# A minibinder against a Triticinae protein kinase

The starting design is a 63-residue minibinder that lays its second strand alongside a target strand and rests its first helix on a neighboring hydrophobic patch. The target is a non-specific serine/threonine protein kinase from Triticinae, possibly just one domain of it. All structures and binding outcomes here are computed, and none comes from an assay.

Target sequence: MEVLALNGNNITAAFNNLRNLRQLNMSMNRLNGNLPASLFALPHLKILDLSNNIFDGYIPISSSSRPISLEVLDLSYNHLTGILPIKAFKNIRSLNLASNLFSGSLLVSTLALPHLKFLDLSDNHFEGDFPINFSSQQVPLEVLHLNGNNMSGALPTERGK

Starting binder: MLVKRLRVTFKASKEEGGSRPPASITLELVPPTPKDAEKAVELVKKFLPGEVDVEIEEFEEEE

The two are predicted to dock like this:
Amino acid sequence: MEVLALNGNNITAAFNNLRNLRQLNMSMNRLNGNLPASLFALPHLKILDLSNNIFDGYIPISSSSRPISLEVLDLSYNHLTGILPIKAFKNIRSLNLASNLFSGSLLVSTLALPHLKFLDLSDNHFEGDFPINFSSQQVPLEVLHLNGNNMSGALPTERGK
Amino acid sequence: MLVKRLRVTFKASKEEGGSRPPASITLELVPPTPKDAEKAVELVKKFLPGEVDVEIEEFEEEE
């Protein structure tokens, strides 16, 4: 089977016809190319699993003021790059970005996302110190995976004291 | 309140003599609209060429 490209022309028209799409799982399909922005703009999509494909490029979300509708996003085991579009993730409860090529520093604003309970950033290229002020914040985050990056500094041992 | 859901699962038919698991796509629409099954088939054919096995479930669940 040939590797299948997921591009804006092929996908935008098809997904526009499924306006009430709530969940989509296309994991393990050898899909390549950039992630289509239209998929992330679907107004009712809550759960998206595109893990274990060959996607590259950036997460196609502007850092503008509009959060995406997604609550559960799995993009793990791809070739994605760039910096996380933190402002768009206000509704995210579970974010798995493990085993990609993401980079940049881990900001307190990422760890303090208001609904985020599960965050896996393992096996990427994140760098810098773990944010010192994080221990002074009350956040919903319950699980955090950071192994396999270039992080430094002390990890918190307990939250919400 | 109970809300109607349509879940469609597509599995590519395994090539005889092949060794990899078949590709799979699952969609869920809430609520479904008329002809959503046809639209889902058209979408999936762009990603899973050839013959596919289709499983369709309609059910109600609290939202």
């Amino acid at each position: 089977m040939e590797v299948l490209a997921l591009n804006g022309n092929n996908i935008t028209a098809a997904f526009n016809n499924l306006r009430n799409l709530r969940q989509l799982n296309m994991s393990m399909n050898r899909l390549n190319g950039n992630l289509p922005a239209s998929l992330f703009a679907l107004p009712h999509l809550k759960i998206l699993d595109l893990s274990n494909n060959i996607f590259d490029g950036y997460i196609p979300i502007s850092s503008s003021s509009r959060p995406i509708s997604l609550e559960v996003l799995d993009l793990s085991y791809n070739h994605l790059t760039g910096i996380l579009p933190i402002k768009a993730f206000k509704n995210i409860r579970s974010l798995n970005l493990a085993s990609n090529l993401f980079s940049g520093s881990l900001l307190v604003s990422t760890l303090a996302l208001p609904h985020l309970k599960f965050l896996d950033l393992s096996d990427n290229h994140f760098e810098g110190d773990f944010p010192i002020n994080f221990s002074s914040q009350q956040v919903p985050l319950e699980v955090l995976h950071l192994n396999g990056n270039n992080m430094s500094g002390a990890l918190p041992t307990e939250r919400g004291k | 309140m109970l809300v109607k859901r349509l879940r469609v699962t597509f599995k590519a038919s395994k090539e005889e003599g092949g060794s990899r698991p078949p590709a799979s796509i699952t969609l869920e629409l809430v609520p479904p609209t008329p002809k959503d099954a046809e639209k889902a088939v058209e979408l999936v054919k762009k990603f899973l060429p050839g013959e596919v096995d289709v499983e369709i479930e309609e059910f109600e669940e609290e939202e």

Binder Thr26, Glu28 and Val30 form backbone hydrogen bonds along the target stretch from Asn20 to Asn25. Between them, binder Leu27 and Leu29 pack around target Leu21. From the helix, binder Leu43 covers target Ala14 and Phe15, while Phe47 reaches target Leu6, Ile11 and Met26.

## The helix face and the strand edge

Round 1. Bearing the Leu43→Phe substitution, the binder is predicted to bind more strongly. Leucine touches target Ala14 and Phe15, whereas the ring spans Phe15, Leu18 and Met26, plausibly covering more nonpolar surface. Binder Asp36 also gains a hydrogen bond to target Asn20. Phe43 is carried forward.

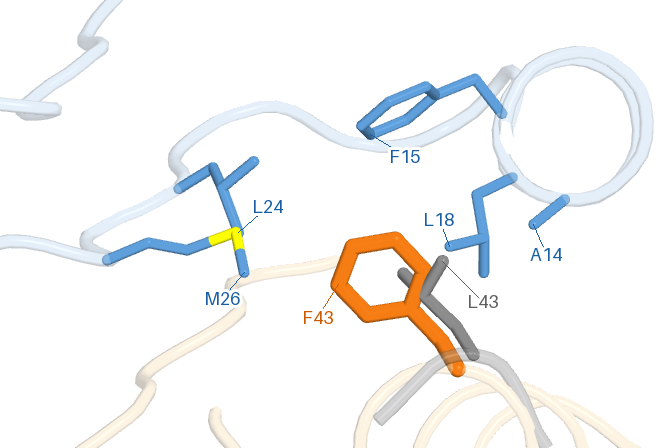
Leu43→Phe near target Ala14, Phe15, Leu18, Leu24 and Met26, with the old side chain gray, the new one orange and target residues blue. These views use one predicted model apiece and draw its polar contacts as dashes; the description keeps to bonds found in a majority of the models.

Round 2. Val30→Ile is predicted to be unfavorable for binding. Either residue lies against target Arg22 and forms a backbone hydrogen bond with Asn20, so these contacts do not explain the decline. Valine stays.

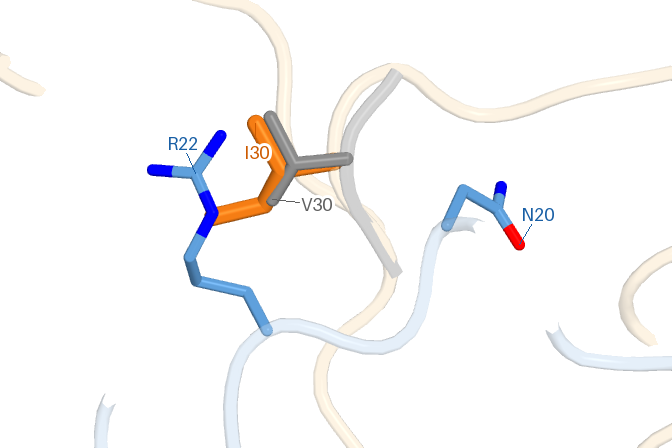
Val30→Ile beside target Asn20 and Arg22.

Round 3. With Val30→Leu + Pro31→Asp + Phe43→Glu in place, the binder underperforms the running best in the prediction. The pose shifts. Leu30 keeps its contacts and adds target His44, but Asp31 loses the backbone hydrogen bond to target Asn20, and Glu43 only grazes target Ala14 and Asn17. A carboxylate probably suits the hydrophobic patch poorly, though its effect is not isolated.

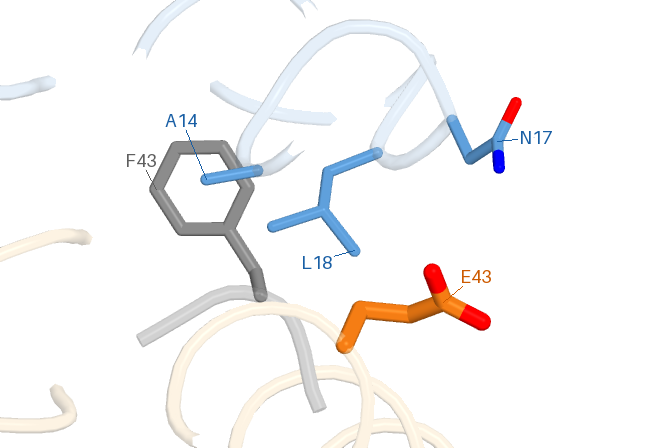
Phe43→Glu near target Ala14, Asn17 and Leu18, with the old binder laid onto the new pose.

Round 4. Carrying Arg20→Lys + Thr26→Gln + Lys39→Glu, the binder is expected to bind less strongly. Lys20 still puts positive charge near target Arg30, and Gln26 retains the backbone pairing with target Asn25. Glu39 gains a hydrogen bond to target Asn17, while binder Asp36 loses its bond to target Asn20. No single cause stands out.

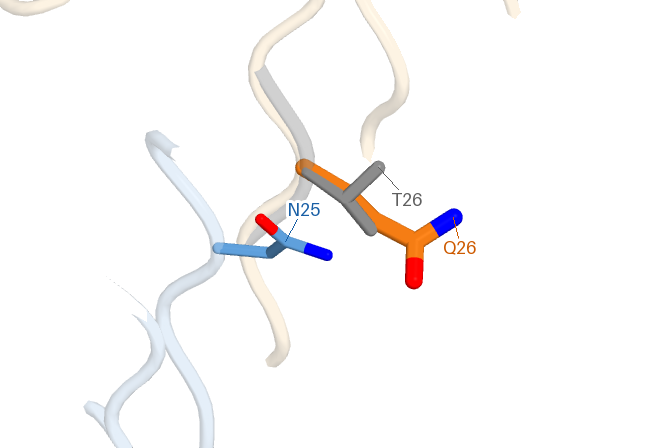
Thr26→Gln opposite target Asn25.

Round 5. Val44→Leu is computed to be unfavorable for binding. Valine has no steady target contact, and leucine reaches target Phe15. However, binder Phe43 leaves target Met26, and Asp36 and Lys39 lose their contacts with target Asn20 and Asn17. In this setting, the longer side chain may unsettle its neighbors.

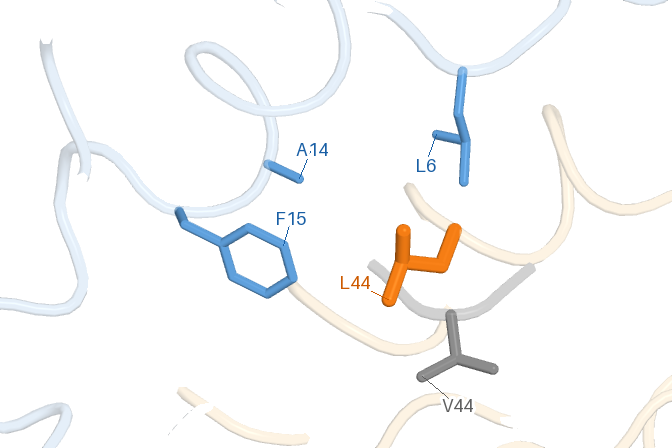
Val44→Leu near target Leu6, Ala14 and Phe15.

## The hydrophobic patch and its flanking loops

Round 6. With Ala23→Ile + Leu27→Tyr + Ala40→Ile in place, the binder is predicted to outperform the running best. Ile23 finds target Leu4, Tyr27 extends from target Leu21 to Phe15 and Leu24, and Ile40 meets target Phe15 and Leu18, where alanine had no steady contact. Binder Thr33 replaces Asp36 in bonding to target Asn20, and binder Arg20 no longer sits near target Arg30. Fuller nonpolar packing is a likely reason, and all three mutations are kept.

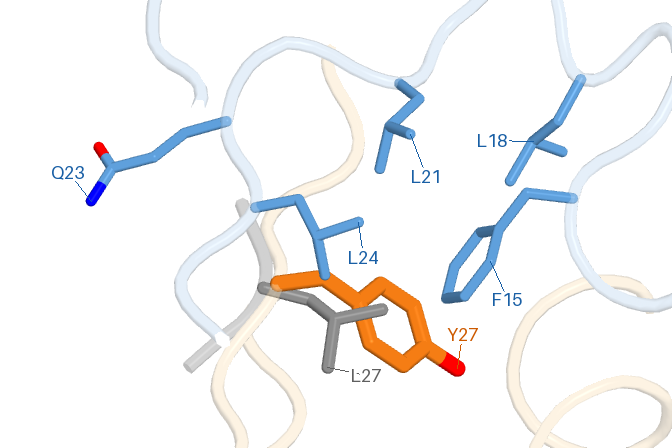
Leu27→Tyr among target Phe15, Leu18, Leu21, Gln23 and Leu24.

Round 7. Bearing Val30→Ile on this new background, the binder has about the same predicted binding strength. The contacts with target Asn20 and Arg22 again persist, and the added carbon finds no new partner. Valine is retained.

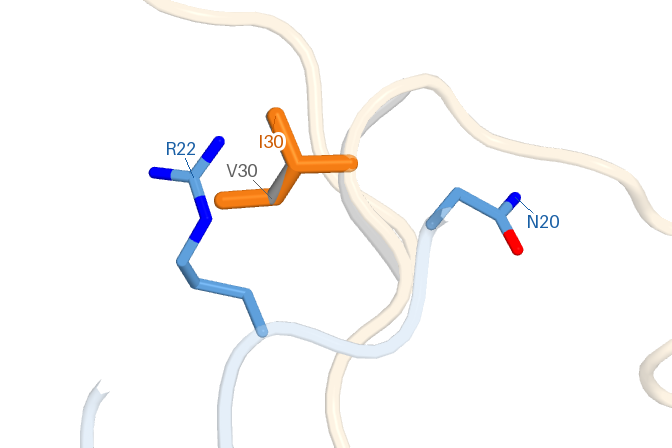
Val30→Ile next to target Asn20 and Arg22.

Round 8. Pro21→Ala + Tyr27→His + Thr33→Ser + Asp36→Ala is predicted to be strongly unfavorable. The variant cannot be placed reliably, so its contacts are unknown. The replaced residues touched target Arg30, the patch around Phe15, Asn20 and Leu18, respectively. Shrinking them together may remove too much support.

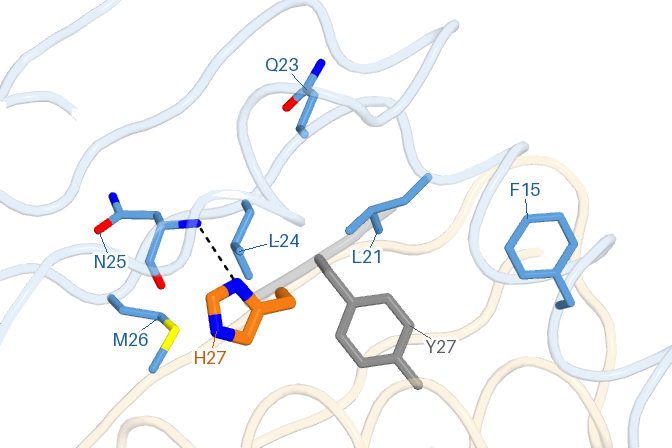
Tyr27→His near target Phe15, Leu21, Gln23, Leu24, Asn25 and Met26.

Round 9. With Leu29→Ser + Asp36→Trp + Leu48→Phe in place, the modelled binder falls far below the running best. Its position on the target is again uncertain. Serine is too small and polar to reproduce leucine's packing on target Leu18, Asn20 and Leu21. The new rings could also crowd target Leu18 and Leu6, which Asp36 and Leu48 touched.

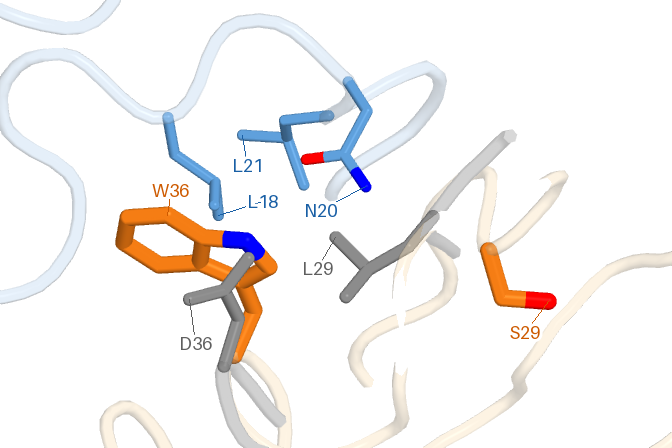
Leu29→Ser + Asp36→Trp near target Leu18, Asn20 and Leu21, with the variant laid onto the earlier design's pose.

Round 10. Bearing Tyr27→Leu + Phe43→Leu + Val44→Leu + Gly50→Pro, the binder is predicted to bind more strongly. Leu27 holds target Phe15 and Leu21 but releases Leu24. Phe43 had by now moved to target Asn10, Ala13 and Ala14, and Leu43 keeps only Ala14. Position 44 switches from target Leu6 to Phe15. Pro50, like the glycine, has no steady target contact, though it may stiffen its loop.

All four are carried forward. Leu44 was unfavorable alone in round 5, so either its value depends on its neighbors or the other mutations outweigh its cost.

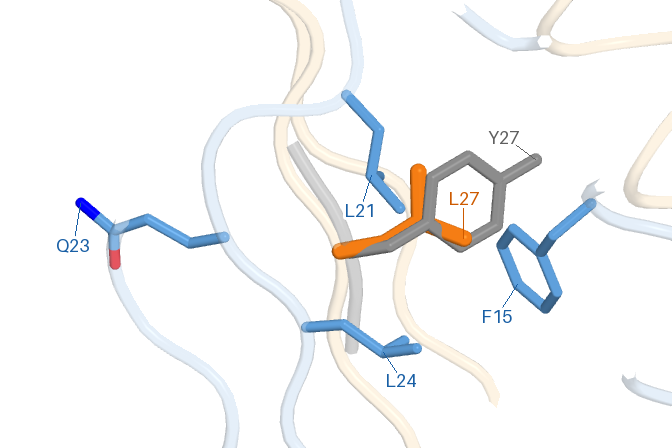
Tyr27→Leu near target Phe15, Leu21, Gln23 and Leu24.

## The paired strand and the end of the helix

Round 11. Glu28→Arg is predicted to be unfavorable for binding. Backbone pairing with target Arg22 and Gln23 survives, and arginine adds a hydrogen bond to Gln23. However, binder Glu63 loses its salt bridge to target Arg22. More positive charge near that arginine may cost more than the new bond returns.

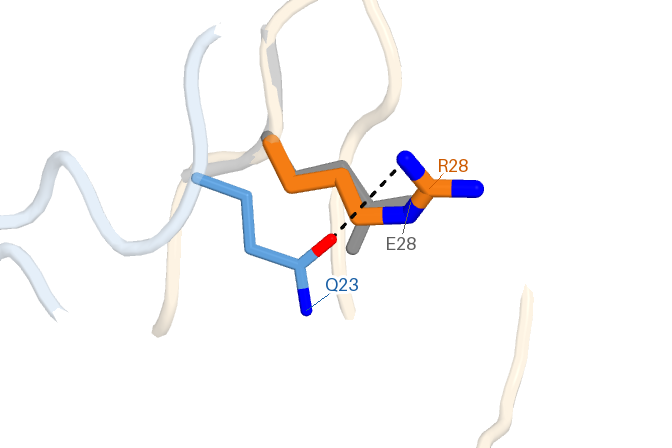
Glu28→Arg beside target Gln23.

Round 12. With Leu48→Tyr in place, the binder underperforms the running best in the model. Tyrosine still touches target Leu6, but binder Phe47 loses its backbone hydrogen bond to that residue. Binder Leu44 and Pro49 also part from target Phe15 and Leu4. The ring seems too bulky for this corner.

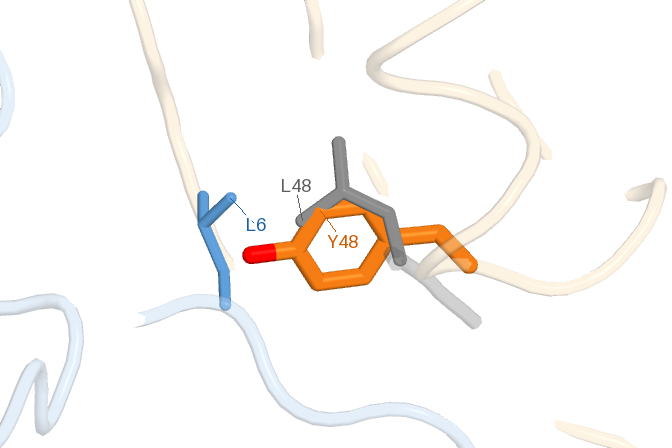
Leu48→Tyr against target Leu6.

Round 13. Bearing Leu44→Phe, the binder is expected to bind less strongly. The ring keeps target Phe15 and adds Ile11. Meanwhile, binder Leu27 trades target Phe15 for Leu24, Leu29 leaves target Leu18, and Thr33 loses its bond to target Asn20. Extra bulk here appears to disturb the strand's packing.

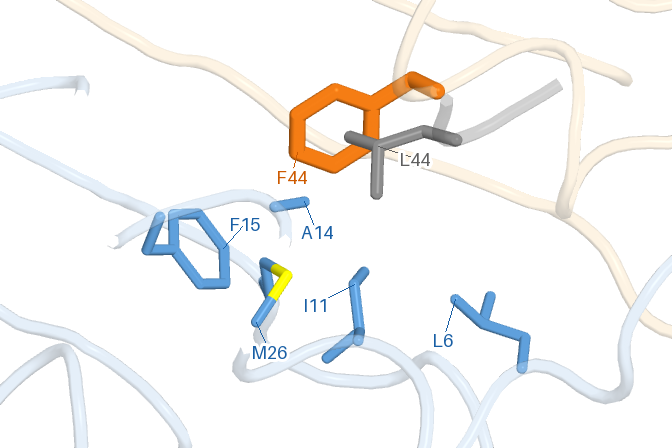
Leu44→Phe among target Leu6, Ile11, Ala14, Phe15 and Met26.

Round 14. Pro21→Arg + Asp36→Asn + Phe47→Val is computed to be highly unfavorable. Arg21 brings like charge to target Arg30, while Asn36 keeps the contact with target Leu18. Phe47 lay against target Ala5, Leu6 and Asn10, with a backbone bond to Leu6, whereas valine touches only Ile11. Binder Leu48 also leaves target Leu6. Repulsion and lost packing could both contribute.

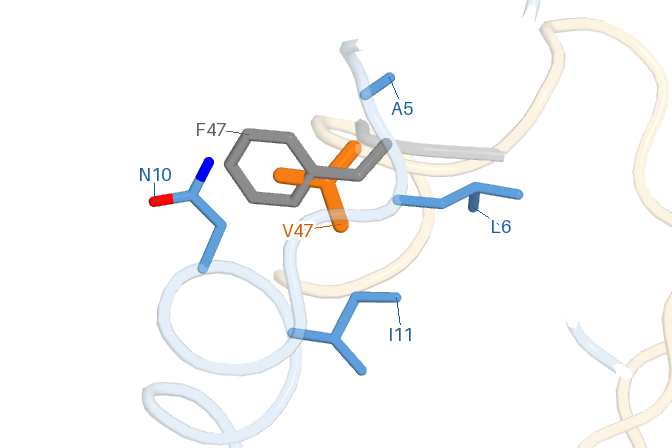
Phe47→Val near target Ala5, Leu6, Asn10 and Ile11.

## The strand and the loops at either end

Round 15. With Leu27→Asp + Val30→Glu + Leu44→Ile in place, the binder is predicted to fall far short of the running best. No dependable pose emerges. Both leucines packed on target Phe15, and Val30 lay against target Arg22. Burying aspartate beside target Phe15 and Leu21 is a likely penalty, though it is not tested alone.

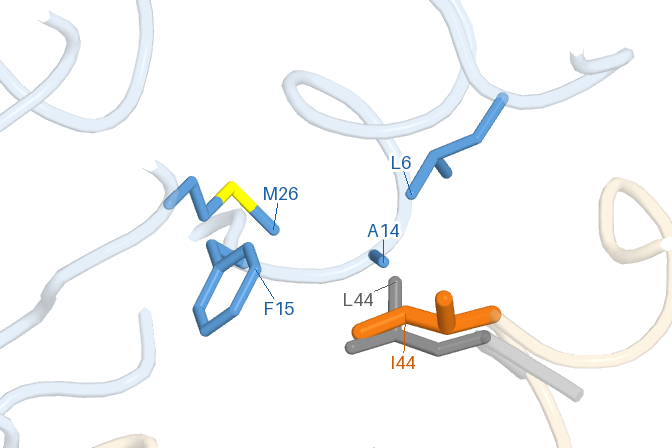
Leu44→Ile near target Leu6, Ala14, Phe15 and Met26, with the variant laid onto the earlier design's pose.

Round 16. Bearing Pro21→Gly + Leu27→Met + Leu29→Phe + Val30→Asp, the binder has much weaker predicted binding. Met27 and Phe29 retain the leucines' partners, Met27 adds target Leu24, and Asp30 gains a salt bridge to target Arg22. Yet Gly21 scarcely reaches target Arg30, binder Thr33 and Phe47 lose their hydrogen bonds to target Asn20 and Leu6, and Leu48 leaves target Leu6. The altered strand may seat the rest of the binder less well.

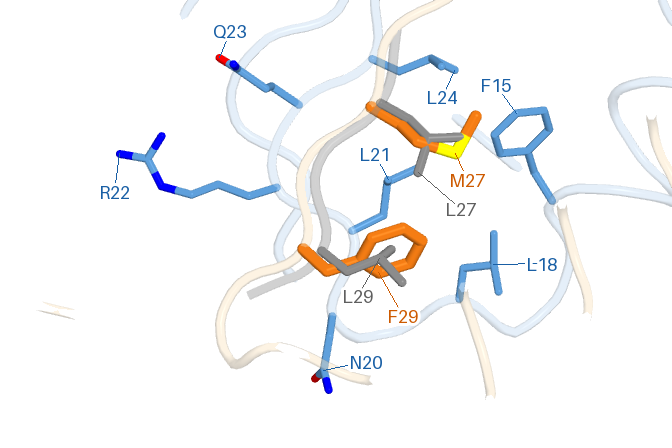
Leu29→Phe + Leu27→Met near target Phe15, Leu18, Asn20, Leu21, Arg22, Gln23 and Leu24.

Round 17. Pro21→Asp is predicted to be neutral for binding. Aspartate keeps the contact with target Arg30 and adds a salt bridge. Competition from water or a looser loop may cancel that benefit. Proline stays.

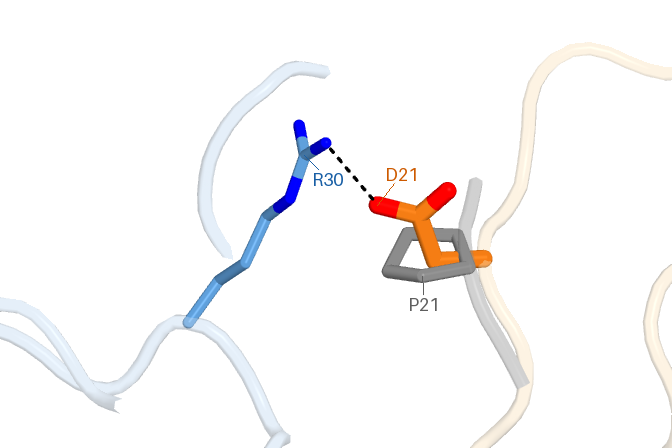
Pro21→Asp beside target Arg30.

## What the target wants

The best design is the one from round 10. It is predicted to bind far better than the start, with a confidently modelled interface. Its net changes are Ala23→Ile + Ala40→Ile + Val44→Leu + Gly50→Pro.

Final binder: MLVKRLRVTFKASKEEGGSRPPISITLELVPPTPKDAEKIVELLKKFLPPEVDVEIEEFEEEE

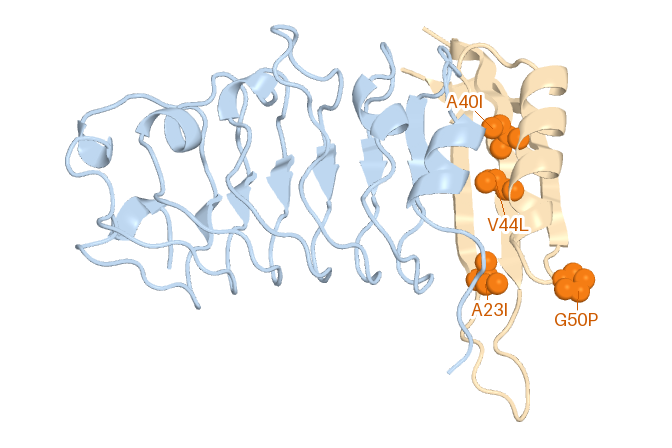
The final complex, with the target pale blue, the binder pale orange and the side chains that differ from the start as orange spheres.

The predictions favor backbone pairing through binder positions 26, 28 and 30, backed by nonpolar packing around target Phe15, Leu18 and Leu21. Leucines at binder 27 and 29, with Ile40, Leu43 and Leu44, supply that packing. Rings can be accommodated at 27 and 43, depending on their neighbors. Binder Phe47 and Leu48 hold the corner at target Leu6, while Val30 and Glu28 suit the edge near target Arg22.

The predictions disfavor rings at binder 44 and 48 and arginine at 28. On the less direct evidence of combined mutations, they also disfavor acidic or small polar side chains in the hydrophobic patch and a smaller residue at 47. An added salt bridge or hydrogen bond at the rim is not enough by itself to improve predicted binding.